Engineer: The target is an HMA domain-containing protein from Cyanophyceae, possibly just one domain of it: MVTMTLQLKVPKMACSACVNTIAKAVQSIDPAANVEADPKTKLVKIQTVKPESAIREAIADAGYPAA

The starting binder is a nanobody: QVQLVESGGGLVQAGGSLRLSCAVSGRISSIYSLGWFRQAPGKEREFVAGIYWDDGTTYVADSAKGRFTISRDNAKNSVYLQMDSLKPEDTALYYCAAPVWVRRDGGGVLVLNFYWGQGTQVTVSS

In silico complex, binder last:
Amino acid sequence: MVTMTLQLKVPKMACSACVNTIAKAVQSIDPAANVEADPKTKLVKIQTVKPESAIREAIADAGYPAA
Amino acid sequence: QVQLVESGGGLVQAGGSLRLSCAVSGRISSIYSLGWFRQAPGKEREFVAGIYWDDGTTYVADSAKGRFTISRDNAKNSVYLQMDSLKPEDTALYYCAAPVWVRRDGGGVLVLNFYWGQGTQVTVSS
């Protein structure tokens, strides 16, 4: 399996607590995913072997839909 | 930095039990979770079980449900994988892994970075 780097904009990500919630959502789909989050730019970078659609759905379900 | 040391692997008969241990040292306050992955020859690494560091909630892969239990001993900074009803298909190199929060760019960027142990071999014979 080839890991892909996803770059998602998450407008509601304002602080580190938001980042933790988003990371838990990502890890629920891919427990081995790497996550990088910047609350200033609202960008989340995710290295994962799972489909982008599953990652986006999990983040949205956690209250942080990606644009 | 976080250091992970696995132990408890070995050779066991089918139907038997083993308990794996992962001792954690270093900057443990930044750990997001701690868990176990395994890799059998010719197969990709797969998740087995993990425990969130903040609230102690466990999460277990479907292949391990009902047979494997993950637990944490806060006093020893250790996580255990109790493996019961072992089958030959459980034979693999088992890795302890800890995703850890790291801050970059003056602390504004948060990165979840994985630390891995060197692995402990579990071999289940029929």

How does it sit?

Analyst: All structures and binding effects here are computed, not measured. Numbering is sequential along each chain, not by an antibody scheme.

The binder's CDR3 loop runs along a target strand, where Leu110 and Leu112 form backbone hydrogen bonds with target Ala37 and Val35. Binder Arg104 makes a salt bridge with Glu36 on that strand. Against the target's helix, Trp101 covers Val19 and Ala23, while Tyr32 in CDR1 and Tyr52 and Asp54 in CDR2 gather around Lys24. The binder's Phe37, Phe47 and Phe114 meet the target loop at Pro31 and Ala32.

Engineer: With that as the baseline, what does Leu112 to Ala do in CDR3?

Analyst: It is predicted to weaken binding greatly. Leucine rests against target Gln27 and Val35, and the alanine variant cannot be placed reliably. Alanine has the same backbone hydrogen-bonding groups, so the side chain's fit probably matters.

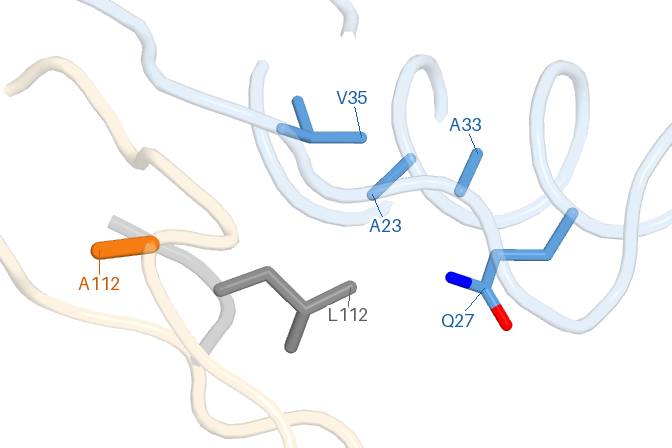
Leu112 to Ala overlaid on the baseline pose, with the old side chain gray, the new one orange, and target Ala23, Gln27, Ala33 and Val35 blue. In every panel, a dashed line is a polar contact in that particular model; only those that persist from model to model count as bonds in the text.

Engineer: And Phe114 to Leu, further along CDR3?

Analyst: Predicted binding weakens. The ring lies against target Ala32, and no dependable pose emerges with leucine. A broad aromatic face may cover this loop better than a branched chain.

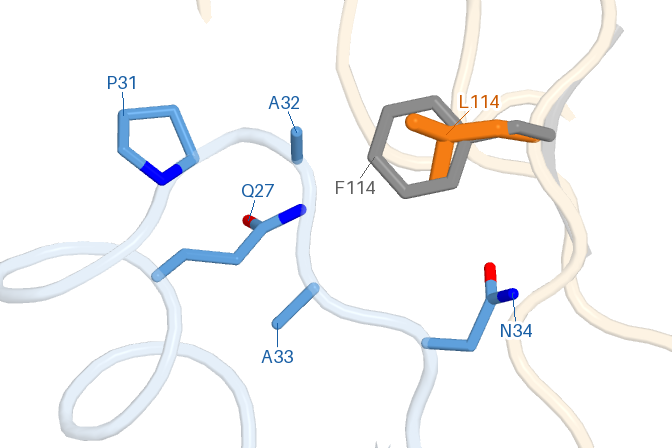
Phe114 to Leu, near target Pro31, Ala32 and Ala33.

Engineer: What if Phe114 to Leu comes with Arg103 to Asn and Leu110 to Val?

Analyst: This is also predicted to weaken binding. In the baseline, Leu110 contacts target Ser16 and Val19, while Arg103 only grazes Ser16. The variant's contacts are uncertain. Since Phe114 to Leu is unfavorable alone, the other replacements cannot be judged from this.

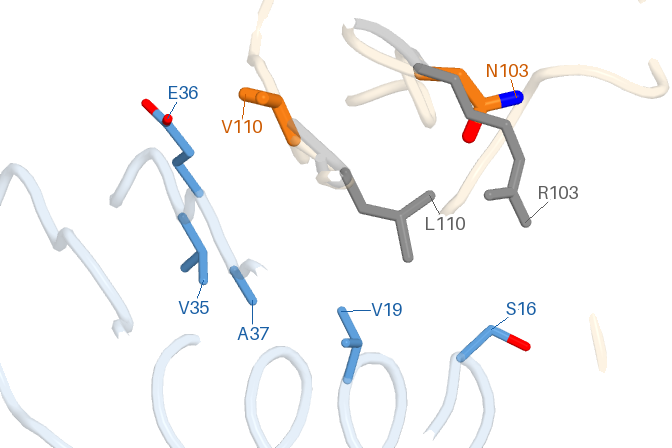
Leu110 to Val and Arg103 to Asn, with target Ser16, Val19 and Ala37.

Engineer: How about Tyr32 to Arg, Trp101 to Arg and Leu112 to Gly?

Analyst: Binding is expected to weaken sharply. The aromatic rings that meet the target helix become flexible, charged groups, and the side chain against target Val35 disappears. Lost packing is a plausible cause, but there is no trustworthy pose to confirm it.

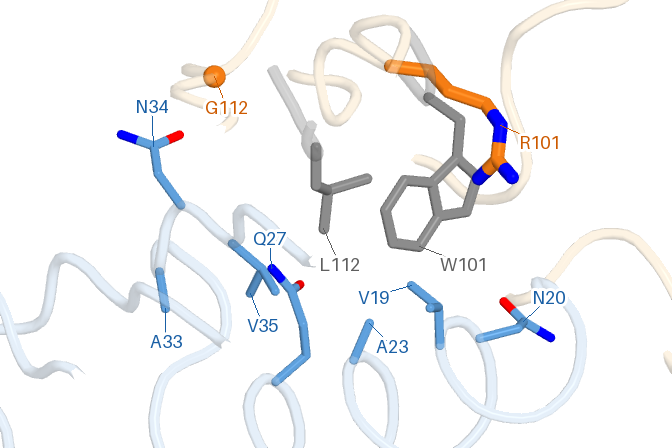
Leu112 to Gly and Trp101 to Arg, overlaid on the baseline pose near target Val19, Ala23 and Val35.

Engineer: Take Tyr52 to Ile and Asp55 to Thr in CDR2, with Leu112 to Asp.

Analyst: The prediction is much weaker binding. Tyr52 originally leans on target Lys24, which Asp55 just brushes, and the variant's placement is unresolved. A carboxylate beside nonpolar target Val35 could be costly, though its effect is not isolated.

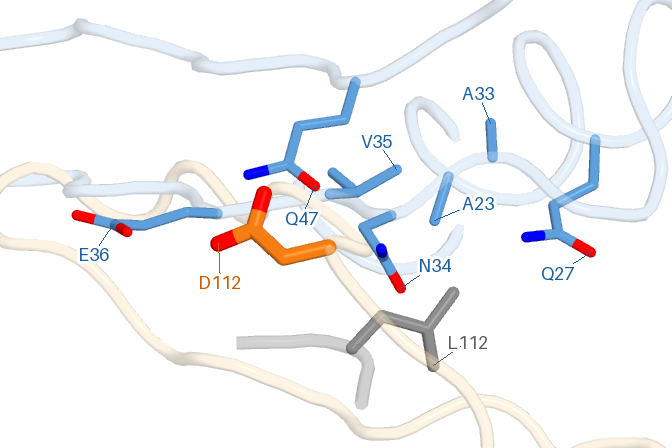
Leu112 to Asp, overlaid on the baseline pose near target Gln27, Val35 and Glu36.

Engineer: What about Val109 to Ile in CDR3?

Analyst: That replacement is predicted to weaken binding, so the starting design remains the baseline. Valine lies over target Glu36 and Asp38. Isoleucine is only a carbon larger, and without a reliable pose the contacts offer no explanation.

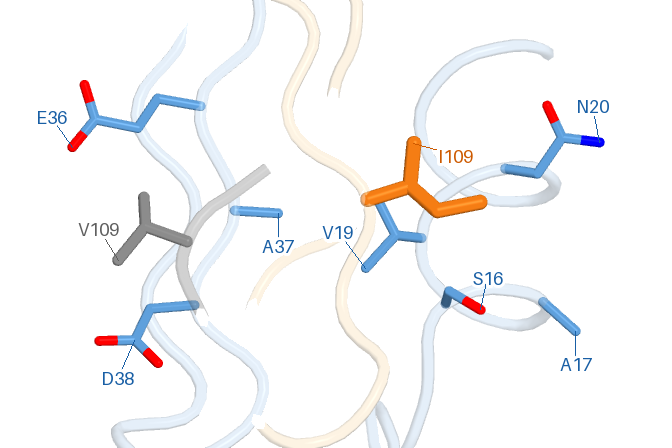
Val109 to Ile, overlaid on the baseline pose beside target Glu36, Ala37 and Asp38.

Engineer: And Tyr32 to Leu in CDR1?

Analyst: It is predicted to strengthen binding greatly, and this variant becomes the baseline. Tyrosine touches target Lys24 and Gln27 and hydrogen-bonds to the Lys24 backbone. Leucine keeps only the packing against Lys24, but binder Asp54 and Trp101 both gain hydrogen bonds to target Asn20. A nonpolar side chain without tyrosine's hydroxyl may let the neighboring loops settle better against the helix, repaying the lost bond.

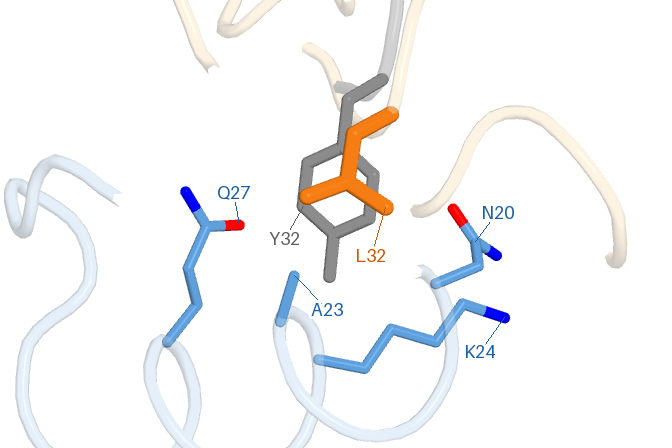
Tyr32 to Leu, with target Asn20, Ala23, Lys24 and Gln27.

Engineer: From there, what does Leu110 to Ile do?

Analyst: Modelled binding weakens substantially. The backbone hydrogen bond to target Ala37 survives, but the side chain loses target Ser16 and Val19. Isoleucine has leucine's size but branches closer to the backbone, a shape that may suit this site less well.

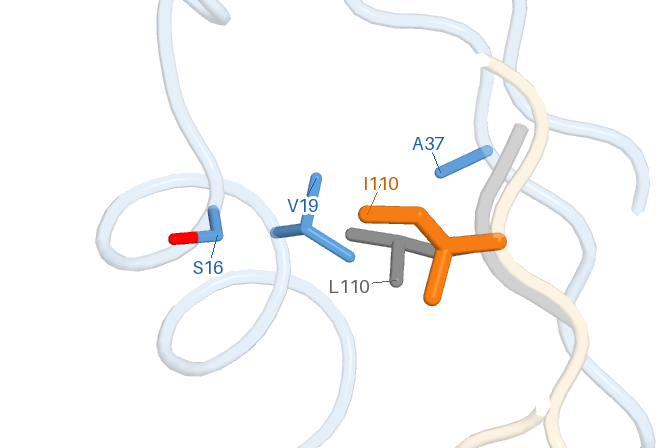
Leu110 to Ile, with target Ser16, Val19 and Ala37.

Engineer: How does Leu112 to Arg fare?

Analyst: It is expected to weaken binding severely. The baseline leucine both packs against target Val35 and pairs with its backbone, whereas arginine yields no credible pose. A long, charged side chain probably fits poorly on this nonpolar spot.

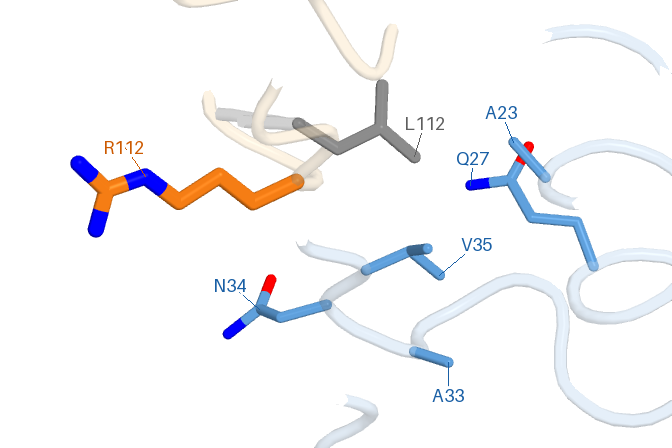
Leu112 to Arg, near target Gln27, Asn34 and Val35.

Engineer: Consider Ser33 to Gln in CDR1, with Trp101 to Ile and Leu112 to Trp.

Analyst: Together they are predicted to weaken binding greatly. Ser33 hardly reaches target Gln27, but Trp101 bonds to target Asn20, which an isoleucine side chain cannot do. Tryptophan may also be too bulky beside target Val35. The new arrangement is uncertain, so both ideas remain inferences.

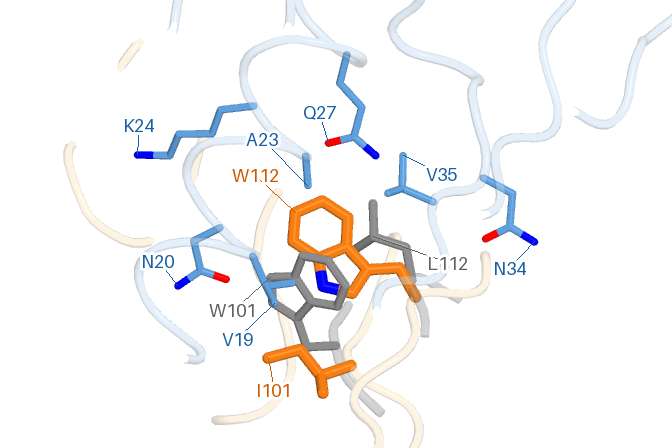
Leu112 to Trp and Trp101 to Ile, near target Val19, Asn20 and Val35.

Engineer: What about Leu32 to Tyr, Tyr52 to Ile and Arg103 to Met?

Analyst: Computed binding is far weaker. Binder Leu32 and Tyr52 both contact target Lys24 in the baseline, and the variant has no well-defined placement. Undoing the favorable replacement at 32 likely contributes, though the others may too.

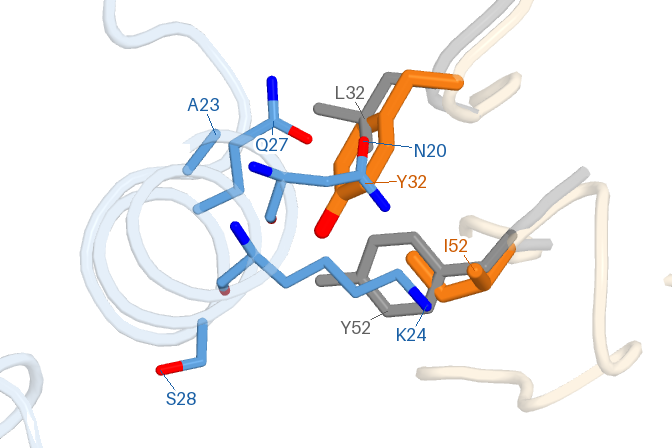
Leu32 to Tyr and Tyr52 to Ile, overlaid on the baseline pose near target Lys24 and Gln27.

Engineer: And Tyr52 to Phe, Gly108 to Asp and Val109 to Ile?

Analyst: This set is predicted to strengthen binding, and all three enter the baseline. Gly108 in CDR3 only skims the target, whereas aspartate lies against target Lys40 and forms a salt bridge with it. Phe52 keeps target Lys24 and adds Gln27, while Ile109 retains Glu36 and Asp38. Binder Leu32 also gains target Ala23 and Gln27, and Asp54 now packs against Lys24.

The new charge pair is an appealing explanation, but no variant isolates it. Val109 to Ile is unfavorable alone in the starting design, so it may either depend on context or be outweighed here.

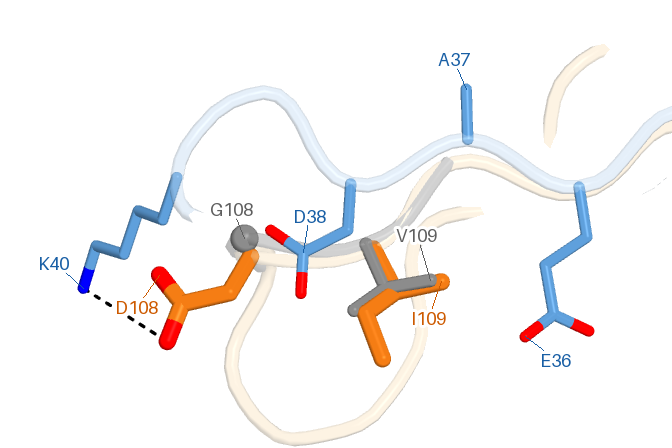
Val109 to Ile and Gly108 to Asp, with target Glu36, Asp38 and Lys40.

Engineer: What does Pro99 to Ala do, early in CDR3?

Analyst: Predicted binding is essentially unchanged, and proline stays. Either residue makes only glancing contact with target Gln27. Binder Ser33 and Tyr59 gain hydrogen bonds to Gln27 while Phe114 loses target Ala33, so extra hydrogen bonds need not bring a net gain.

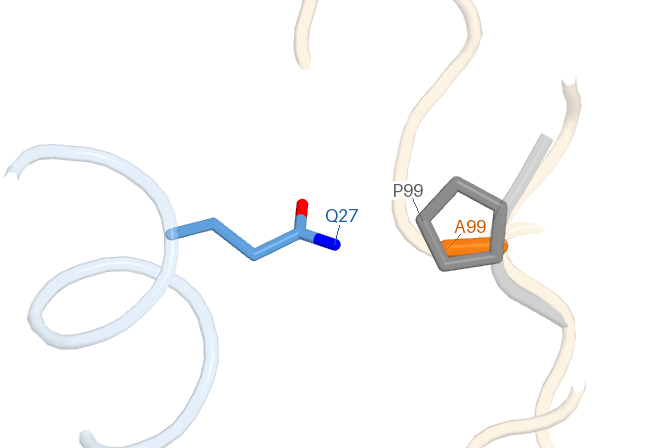
Pro99 to Ala, beside target Gln27.

Engineer: Suppose Pro99 to Ala comes with Leu34 to Met and Asn113 to Thr.

Analyst: Binding is again expected to stay about level, and none is kept. Binder position 34 has no lasting target contact either way, and threonine drops the faint touch of Asn113 on target Asn34. The same bonds to Gln27 appear, while Leu110 loses target Ser16 and Phe114 loses Ala33. These peripheral positions seem tolerant.

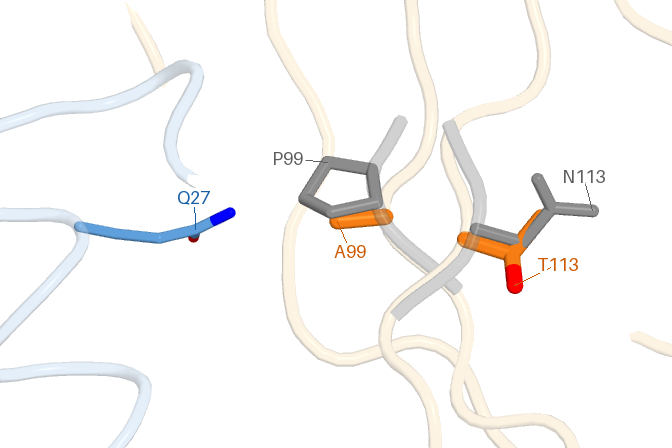
Pro99 to Ala and Asn113 to Thr, with target Gln27.

Engineer: How about Ile28 to Thr, Leu32 to Phe and Phe52 to Trp?

Analyst: There is no clear change in predicted binding, so the baseline holds. Binder position 28 stays off the interface. Phe32 adds target Asn20 and Lys24 to leucine's contacts, and Trp52 keeps Lys24 and Gln27. However, Asp54 loses its packing against target Lys24 and Phe114 loses Ala33. The larger rings seem to be accommodated without benefit.

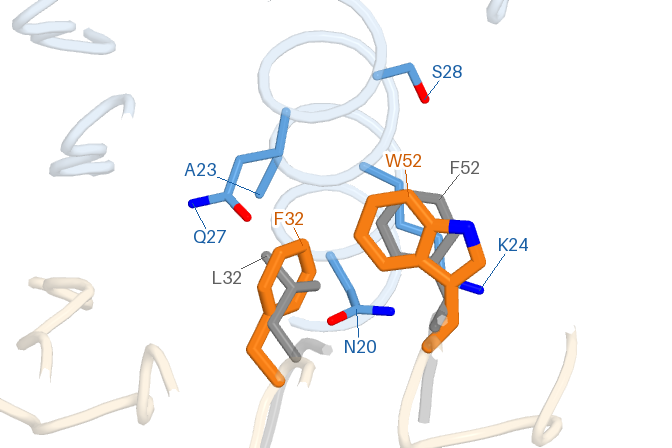
Leu32 to Phe and Phe52 to Trp, with target Asn20, Ala23, Lys24 and Gln27.

Engineer: What follows from Leu32 to Ala, Tyr59 to Ile and Ile109 to Phe?

Analyst: A large weakening of binding is predicted. Alanine no longer reaches target Ala23 and Gln27, and binder position 59 in CDR2 shifts from target Pro31 to Ser28. Phe109 adds target Ala37, but Asp108 loses its salt bridge and framework Phe37 loses Pro31. The disruption is widespread and cannot be assigned to one replacement.

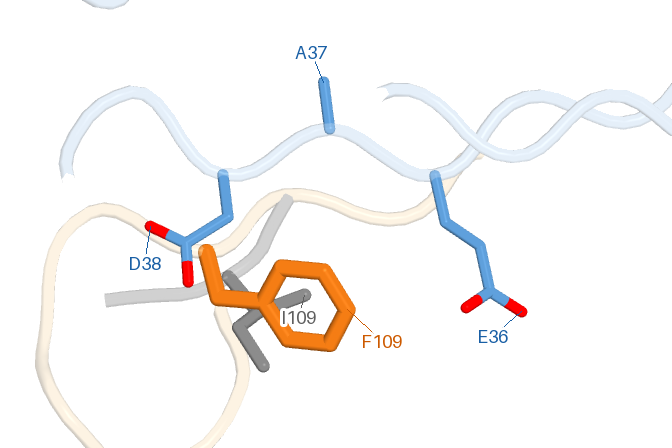
Ile109 to Phe, with target Glu36, Ala37 and Asp38.

Engineer: And Trp101 to Ile, Arg103 to Asn and Asp108 to Lys?

Analyst: They are predicted to weaken binding. Lys108 gives up the salt bridge to target Lys40, as expected for like charges. Ile101 touches target Val19 and Asn20 but lacks tryptophan's hydrogen bond and Ala23 contact, and Asn103 has no steady partner. Binder Asp54 also loses its bond to Asn20. New packing by Phe52 on target Ser28 and Leu112 on Gln27 apparently does not compensate.

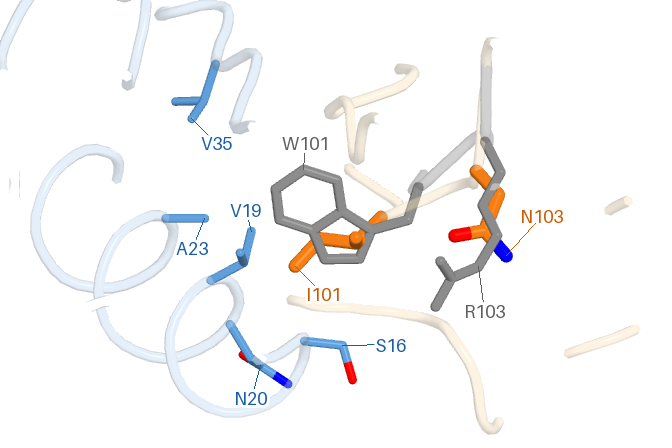
Trp101 to Ile and Arg103 to Asn, with target Ser16, Val19, Asn20 and Ala23.

Engineer: What about Ser33 to Leu, Trp101 to Tyr and Leu110 to Ile?

Analyst: Modelled binding weakens greatly. Leu33, like serine, scarcely meets target Gln27. Tyr101 keeps the bond to target Asn20 and contact with Ala23, but trades packing on Val19 for Asn20. Ile110 retains leucine's contacts this time, so the contacts explain little. It remains a suspect because it is strongly unfavorable alone.

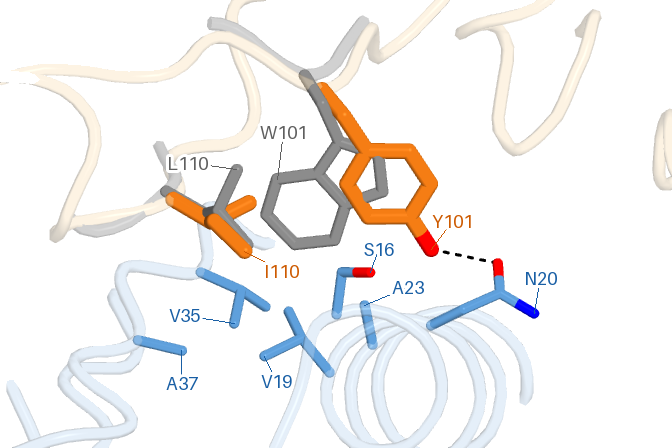
Leu110 to Ile and Trp101 to Tyr, with target Ser16, Val19, Asn20 and Ala37.

Engineer: Which design comes out best overall?

Analyst: The one carrying Tyr32 to Leu, Tyr52 to Phe, Gly108 to Asp and Val109 to Ile. It is predicted to bind far more strongly than the start, with a confidently modelled interface.

Its sequence is: QVQLVESGGGLVQAGGSLRLSCAVSGRISSILSLGWFRQAPGKEREFVAGIFWDDGTTYVADSAKGRFTISRDNAKNSVYLQMDSLKPEDTALYYCAAPVWVRRDGGDILVLNFYWGQGTQVTVSS

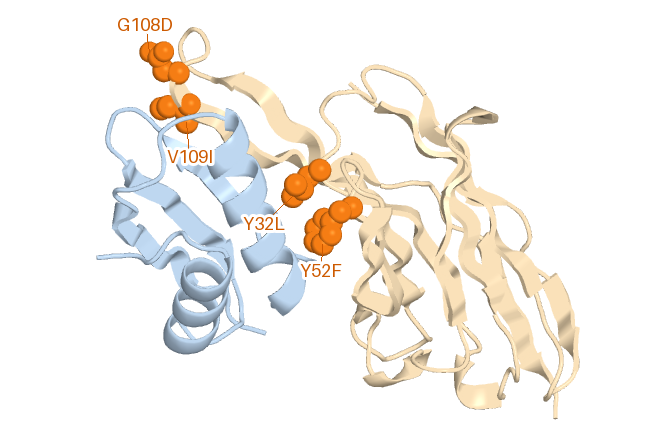
The whole final complex, with the target pale blue, the binder pale orange, and side chains that differ from the start as orange spheres.

Engineer: So what does this target want from a binder?

Analyst: The predictions favor a CDR3 that pairs with the backbone of target Val35 and Ala37, with leucine at both binder positions 110 and 112. Complementary charges accompany that pairing: Arg104 for target Glu36 and Asp108 for target Lys40, though neither is tested alone.

Along the target helix, they favor a sizeable nonpolar residue at binder position 32, where leucine gives the clearest gain, and an aromatic ring at 52. Trp101 supplies both packing and a bond to target Asn20, while Asp54 and Asp55 pair with target Lys24. Around the target's Pro31 and Ala32, they favor keeping the binder's aromatic Phe37, Phe47, Tyr59 and Phe114.

They argue against tiny or charged residues at 112, isoleucine at 110 and leucine at 114. With evidence only from combined replacements, they also discourage tryptophan at 112, alanine or arginine at 32, lysine at 108 and replacing Trp101.